# Minibinder mutants against an RNA-binding protein from Hyphomicrobiales

The target was an RNA-binding protein from Hyphomicrobiales; the sequence used may be a single domain of it.

Target sequence: MGRRGSSREPDAGDSGGLDTLRLDKWIWFARFQRAREACAELVRKGHVRVNGRRVTQPGSVVRIGDVLTLALPGETRVVEVISLAERREGSEAAAMLYRILESSSRQGRKND

The binder was a 67-residue minibinder built mainly of three helices.

Starting design: QEISERDYRMFRRTLEEALKEKGRKPKFSEKEVLRIYRRYERILRKNGLRFSKNAVIALVYFHLDQQ

All structures and all effects on binding described here were computed with a prediction model, and none were measured.

In the starting model, the binder's second helix lay along one edge of the target site. Arg39 formed a salt bridge with target Glu102, Tyr40 packed against the same glutamate, and Ile43, Leu44 and Asn47 covered target Leu101. Leu49, in the loop after this helix, reached target Glu80, Arg99 and Leu101. The third helix crossed the rest of the site: Asn54 and Ile57 sat on target Asn51, Ala58 on Val67, and Leu59 on Glu102. Phe62 covered Thr76, Val78 and Glu102 to Ser104, while Gln66 hydrogen-bonded to Ser104. On the first helix, Lys22 lay near target Arg49, a residue of like charge.

Each mutant was compared with the template, meaning the best design up to that point, and replaced it only if it was predicted to bind better.

1. The mutant N54D/F62L/Q66D changed three positions on the third helix, and it was predicted to impair binding. In the template, Asn54 touched target Asn51, Phe62 covered the patch from Thr76 to Ser104, and Gln66 hydrogen-bonded to Ser104. The mutant could not be placed reliably, so its new contacts are unknown. Leucine lacks phenylalanine's aromatic ring, which may have mattered, but the three mutations were not separated. The starting design stayed the template.

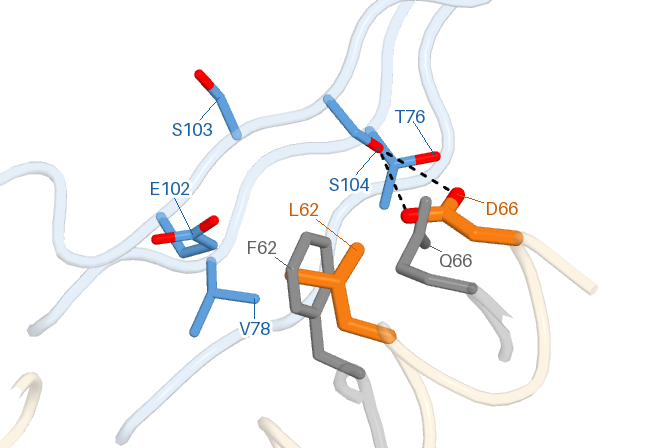
Close-up of F62L and Q66D, with the old side chains in gray, the new ones in orange and target residues Thr76, Val78, Glu102, Ser103 and Ser104 in blue. These views use one predicted model apiece and draw its polar contacts as dashes; the text follows the consensus of the predictions, so the two can differ.

2. R39L/I57E/A58L came next, and its predicted affinity fell. Arg39 had paired with target Glu102, Ile57 had packed on Asn51, and Ala58 had rested on Val67. No dependable pose was obtained for the mutant. Leucine carries no charge to pair with Glu102, a likely part of the loss, though the other two mutations may have contributed. The template was unchanged.

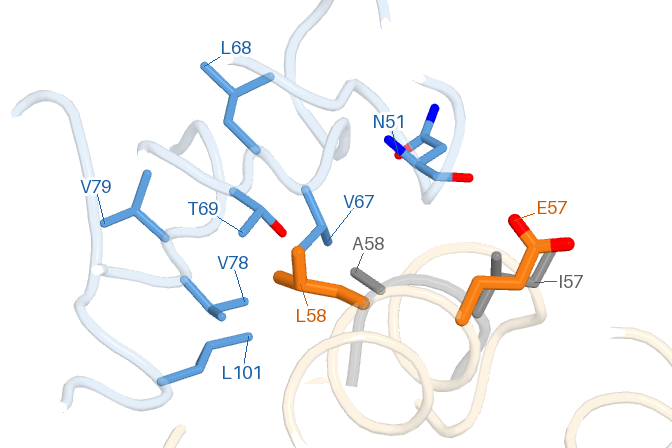
Close-up of I57E and A58L, laid onto the earlier design's pose, with target residues including Asn51, Val67 and Leu101.

3. The mutant R39Y/N54Q/L59Y was predicted to diminish binding. Before mutation, Arg39 bridged to target Glu102, Asn54 packed on Asn51, and Leu59 packed on Glu102. The model gave no trustworthy placement afterward. Tyrosine, like leucine, is uncharged at neutral pH and could not have kept the salt bridge, but the result cannot be assigned to one position. The starting design was kept.

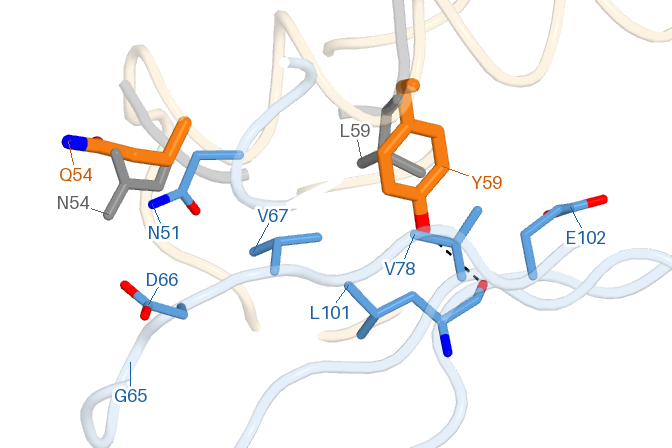
Close-up of N54Q and L59Y, with target residues including Asn51, Val67, Leu101 and Glu102.

4. R39K tested position 39 alone, and this mutation too was predicted to impair binding. Lysine keeps the positive charge that arginine had offered to target Glu102, yet the mutant's pose was uncertain. Charge alone therefore did not seem to be enough; arginine's larger, multi-donor head group may have suited the glutamate better. The template did not change.

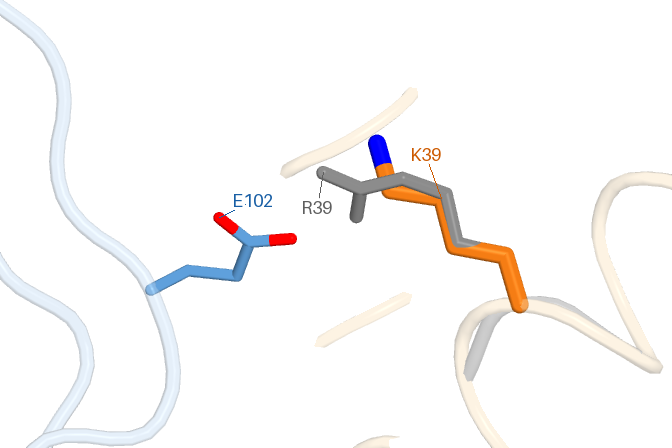
Close-up of R39K, laid onto the earlier design's pose, with target residue Glu102.

5. With F62T, predicted affinity fell again. Phe62 had covered target Thr76, Val78, Glu102, Ser103 and Ser104, a mixed patch of apolar and polar residues. Threonine is much smaller and has no ring, so it probably covered less of that surface, although the mutant's own pose was too uncertain to show this. The starting design remained the template.

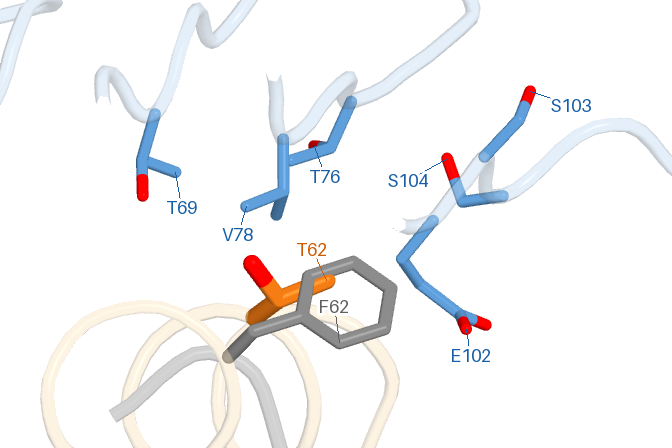
Close-up of F62T, with target residues Thr69, Thr76, Val78, Glu102, Ser103 and Ser104.

6. A58S, a small change in the middle of the third helix, was predicted to improve binding. Both alanine and serine packed on target Val67, so the contacts did not explain the gain. Serine is nearly as small as alanine but adds a hydroxyl, which may have suited the polar residues nearby. A58S was carried forward as the new template.

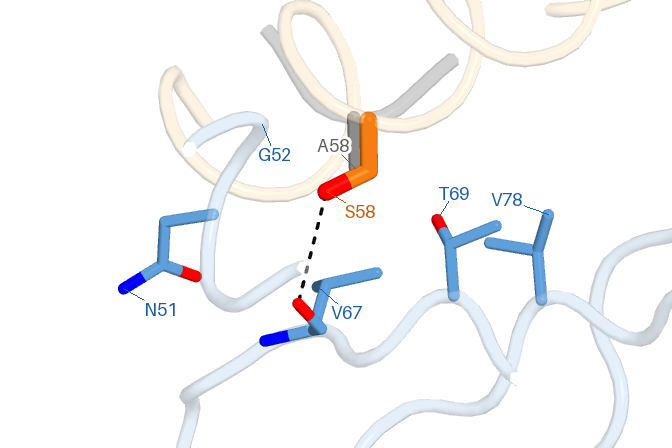
Close-up of A58S, with target residues Asn51, Gly52, Val67, Thr69 and Val78.

7. E21Q, on the first helix, was predicted to diminish binding. Neither glutamate nor glutamine held a steady contact with the target, so no direct interaction accounted for the loss. The mutation did remove a negative charge facing an arginine-rich part of the target, and a weaker long-range attraction is one possible reason. The A58S design stayed the template.

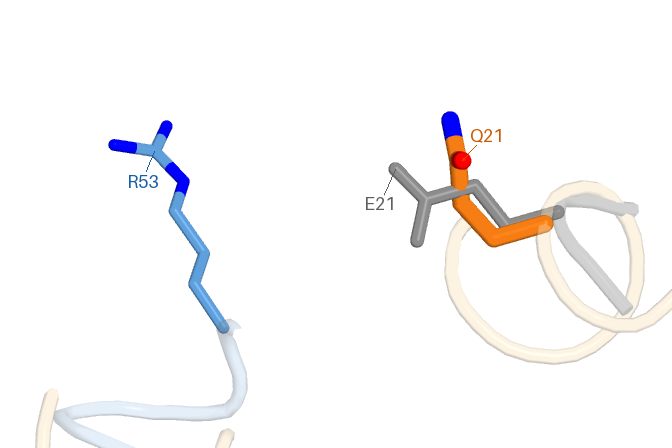
Close-up of E21Q, with target residue Arg53.

8. The mutation D65F, near the end of the third helix, caused a large drop in predicted affinity. In the template, Asp65 formed a salt bridge with target Arg49. Phenylalanine has no charge to offer that arginine, which probably explains much of the loss, but the mutant could not be positioned with confidence. The template was retained.

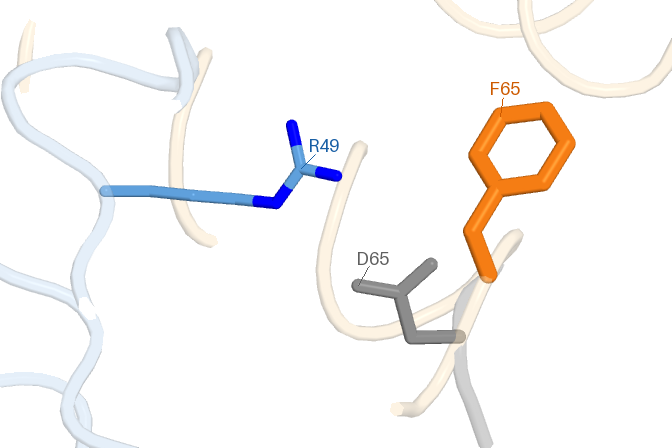
Close-up of D65F, with target residue Arg49.

9. I43M, on the second helix, left predicted binding essentially unchanged. Isoleucine had packed on target Glu102; methionine made only light contact with Leu101 and Glu102, and neighboring Asn47 lost its packing on Arg99. Both side chains are apolar and similar in size, which may be why the swap was tolerated. With no gain, the template stood.

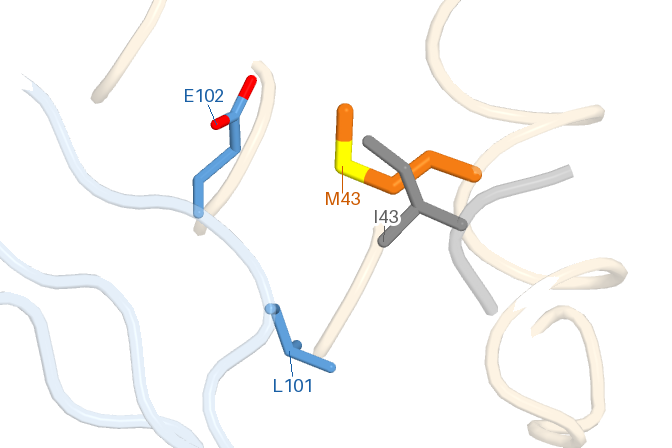
Close-up of I43M, with target residues Leu101 and Glu102.

10. I57E, now made alone, was predicted to impair binding. Isoleucine had packed on target Asn51, whereas glutamate only grazed Asn51 and Gly52. Ser58 gained a hydrogen bond to the backbone of Gly52, but this evidently did not compensate. A charged side chain was probably a poorer packing partner here than an apolar one. The template was kept.

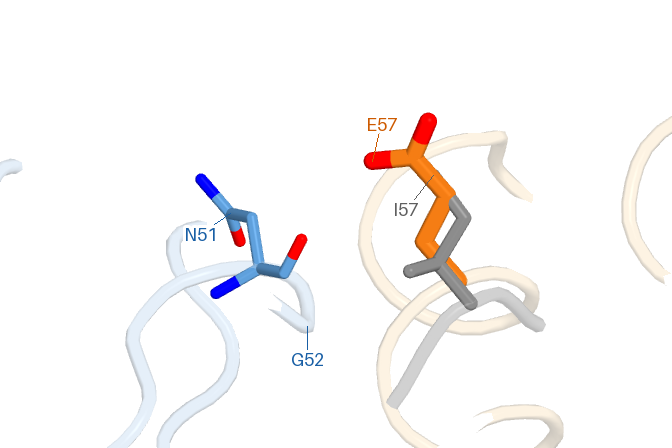
Close-up of I57E, with target residues Asn51 and Gly52.

11. Q67T, at the binder's last residue, was predicted to boost binding strongly. Neither side chain held a steady target contact. Elsewhere, Leu59 gained packing on target Leu101, while Ile43 lost Glu102, Leu49 lost Leu101 and Tyr61 lost Arg49. These shifts did not explain so large a gain, and its cause remains open. The mutant, carrying A58S and Q67T, became the template.

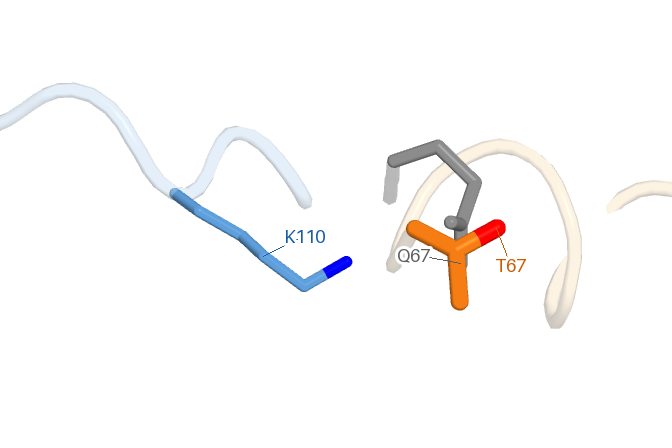
Close-up of Q67T, with target residue Lys110.

12. A55Y, on the inner face of the third helix, was predicted to impair binding severely. Alanine had lightly touched target Val67, Glu80 and Leu101. Tyrosine is far bulkier, and there was probably no room for it at this close approach, though the mutant's pose was not reliable enough to confirm a clash. The template held.

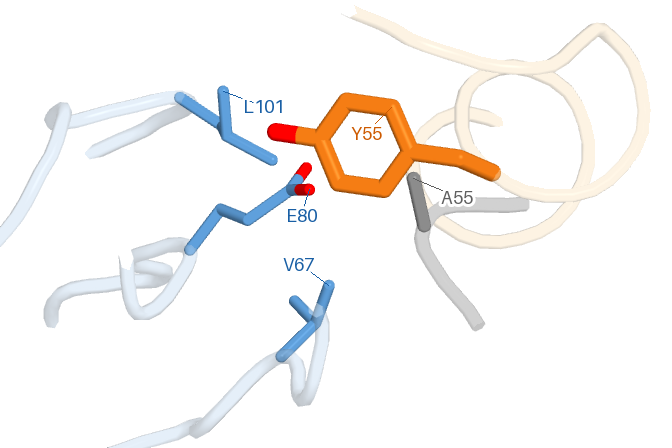
Close-up of A55Y, laid onto the earlier design's pose, with target residues Val67, Glu80 and Leu101.

13. For I3L/K46R/F62H, predicted affinity fell sharply. Positions 3 and 46 had no steady target contact before or after. His62 kept Thr76, Val78 and Glu102 and hydrogen-bonded to Ser104, but no longer packed on Ser103. Tyr61 gained Arg49 and Gly52, Asp65 regained its salt bridge with Arg49, and Leu59 lost Leu101. These contacts did not account for the loss, and no single mutation could be blamed. The template was unchanged.

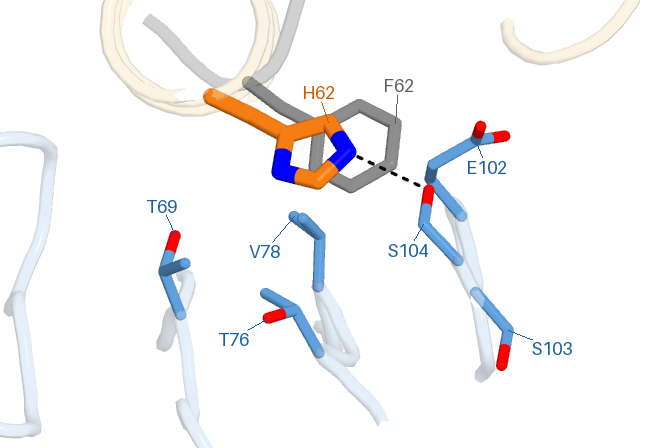
Close-up of F62H in the I3L/K46R/F62H mutant, with target residues including Thr76, Val78, Glu102 and Ser104.

14. K22Q/Y40F/F62H was predicted to improve binding. Lys22 had no steady contact in the template; Gln22 hydrogen-bonded through its side chain to the backbone of target Asn51 and to Arg53, bonded to Arg53 through its own backbone as well, and packed on it. Phe40 kept Glu102, while His62 kept only Thr76 and Val78. Arg24 gained a hydrogen bond to the backbone of Gly52 despite lying near Arg49, and Asn47 gained a backbone hydrogen bond to Arg99. Leu44, Leu49 and Leu59 each lost a contact. Neutral glutamine probably suited the arginine-rich surface better than lysine, but the three mutations were not tested apart. All three were carried forward in the new template.

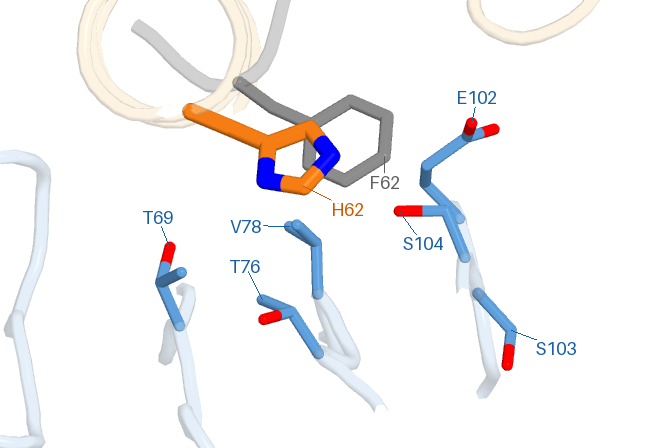
Close-up of F62H in the K22Q/Y40F/F62H mutant, with target residues including Thr76, Val78, Glu102 and Ser104.

15. A55V was predicted to diminish binding greatly. Alanine had lightly touched target Val67 and Leu101; valine packed on Leu101, yet Gln22 lost both hydrogen bonds to Arg53 and Leu59 lost Val78. Even valine's modest extra bulk may have shifted the binder slightly, at a cost to contacts elsewhere. The template was retained.

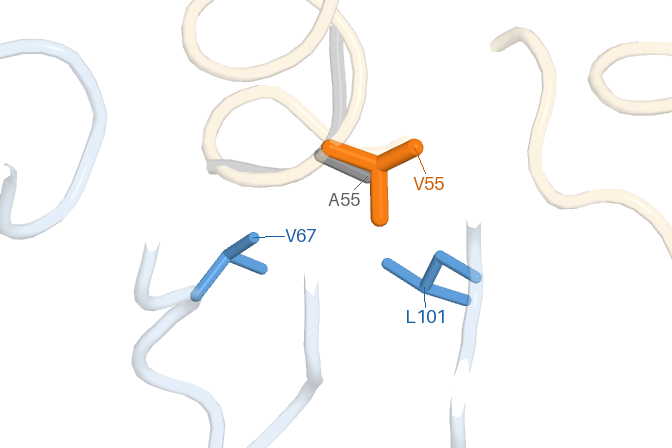
Close-up of A55V, with target residues Val67 and Leu101.

16. With R24E/F40Y/L49A, a large loss of affinity was predicted. Glu24 lost Arg24's hydrogen bond to the backbone of target Gly52, and Ala49 no longer reached Glu80 or Leu101, probably because it is too small. Tyr40 still packed on Glu102. Gln22 lost its side-chain hydrogen bond to Arg53, Arg39 its salt bridge with Glu102, and Asn47 its backbone hydrogen bond to Arg99. The individual contributions were not separated, and the template stayed in place.

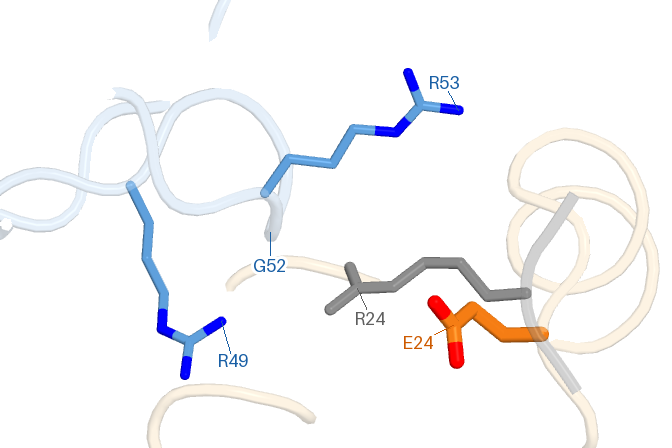
Close-up of R24E, with target residues Arg49, Gly52 and Arg53.

17. Y61L was predicted to impair binding by a wide margin. Tyrosine had packed on target Arg49 and Gly52; leucine kept only Gly52. Gln22 also lost its packing on Arg53 and both hydrogen bonds to it. An aromatic ring can interact favorably with arginine's positive charge, which leucine cannot do, and this may explain part of the loss. The template was not replaced.

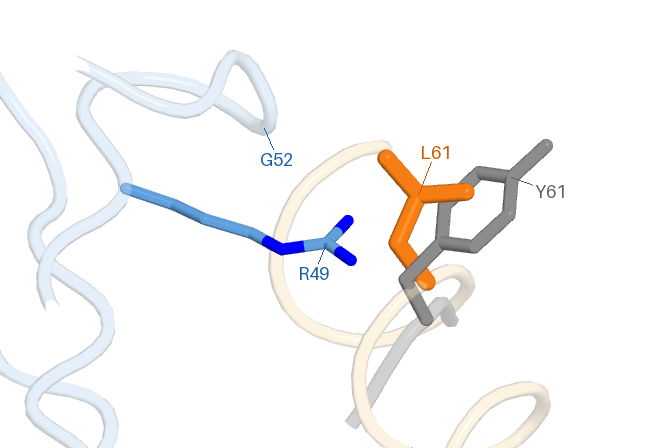
Close-up of Y61L, with the old binder laid onto the new pose and target residues Arg49 and Gly52.

The best design was therefore the mutant from paragraph 14, which carried K22Q, Y40F, A58S, F62H and Q67T. Its predicted affinity was far above that of the starting design, and its interface was modelled with confidence.

Final design: QEISERDYRMFRRTLEEALKEQGRKPKFSEKEVLRIYRRFERILRKNGLRFSKNAVISLVYHHLDQT

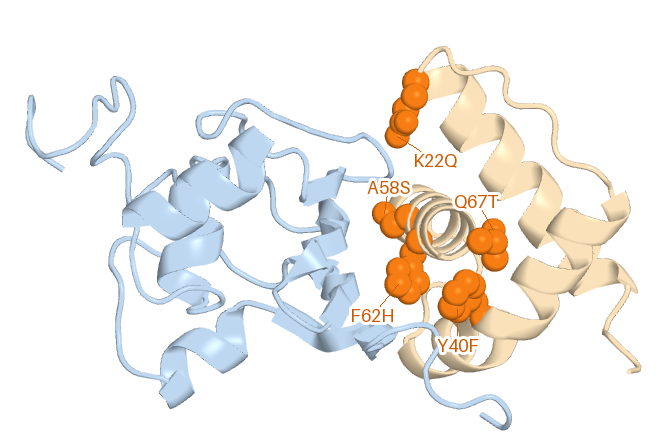
The whole final complex, with the target in pale blue, the binder in pale orange and the side chains that differ from the starting design as orange spheres.

**What this target wants from a binder**

The predictions favored a binder that answers the target's charges and keeps its third helix close. Arginine was the best choice tried at position 39, facing target Glu102: lysine alone was worse, and leucine and tyrosine fared no better within multiple mutants. Near target Arg49, the predictions favored an acidic residue at 65 and an aromatic one at 61. Position 55 called for a very small side chain, since both valine and tyrosine were costly. Serine was favored at 58, while an apolar residue suited 57 better than glutamate did. Position 43 accepted either isoleucine or methionine.

Other lessons are less certain. Glutamine at 22 made good contacts beside Asn51 and Arg53, but was tested only alongside other mutations. The same applies to keeping Arg24 and Leu49. At 62, threonine was worse than phenylalanine, while histidine appeared in one much weaker mutant and one better one, so its own effect is unresolved. Threonine at 67 was strongly favored and glutamine at 21 disfavored, though neither touched the target steadily. The main things to avoid were bulk at 55, loss of charge at 65, and replacement of the aromatic ring at 61 with leucine.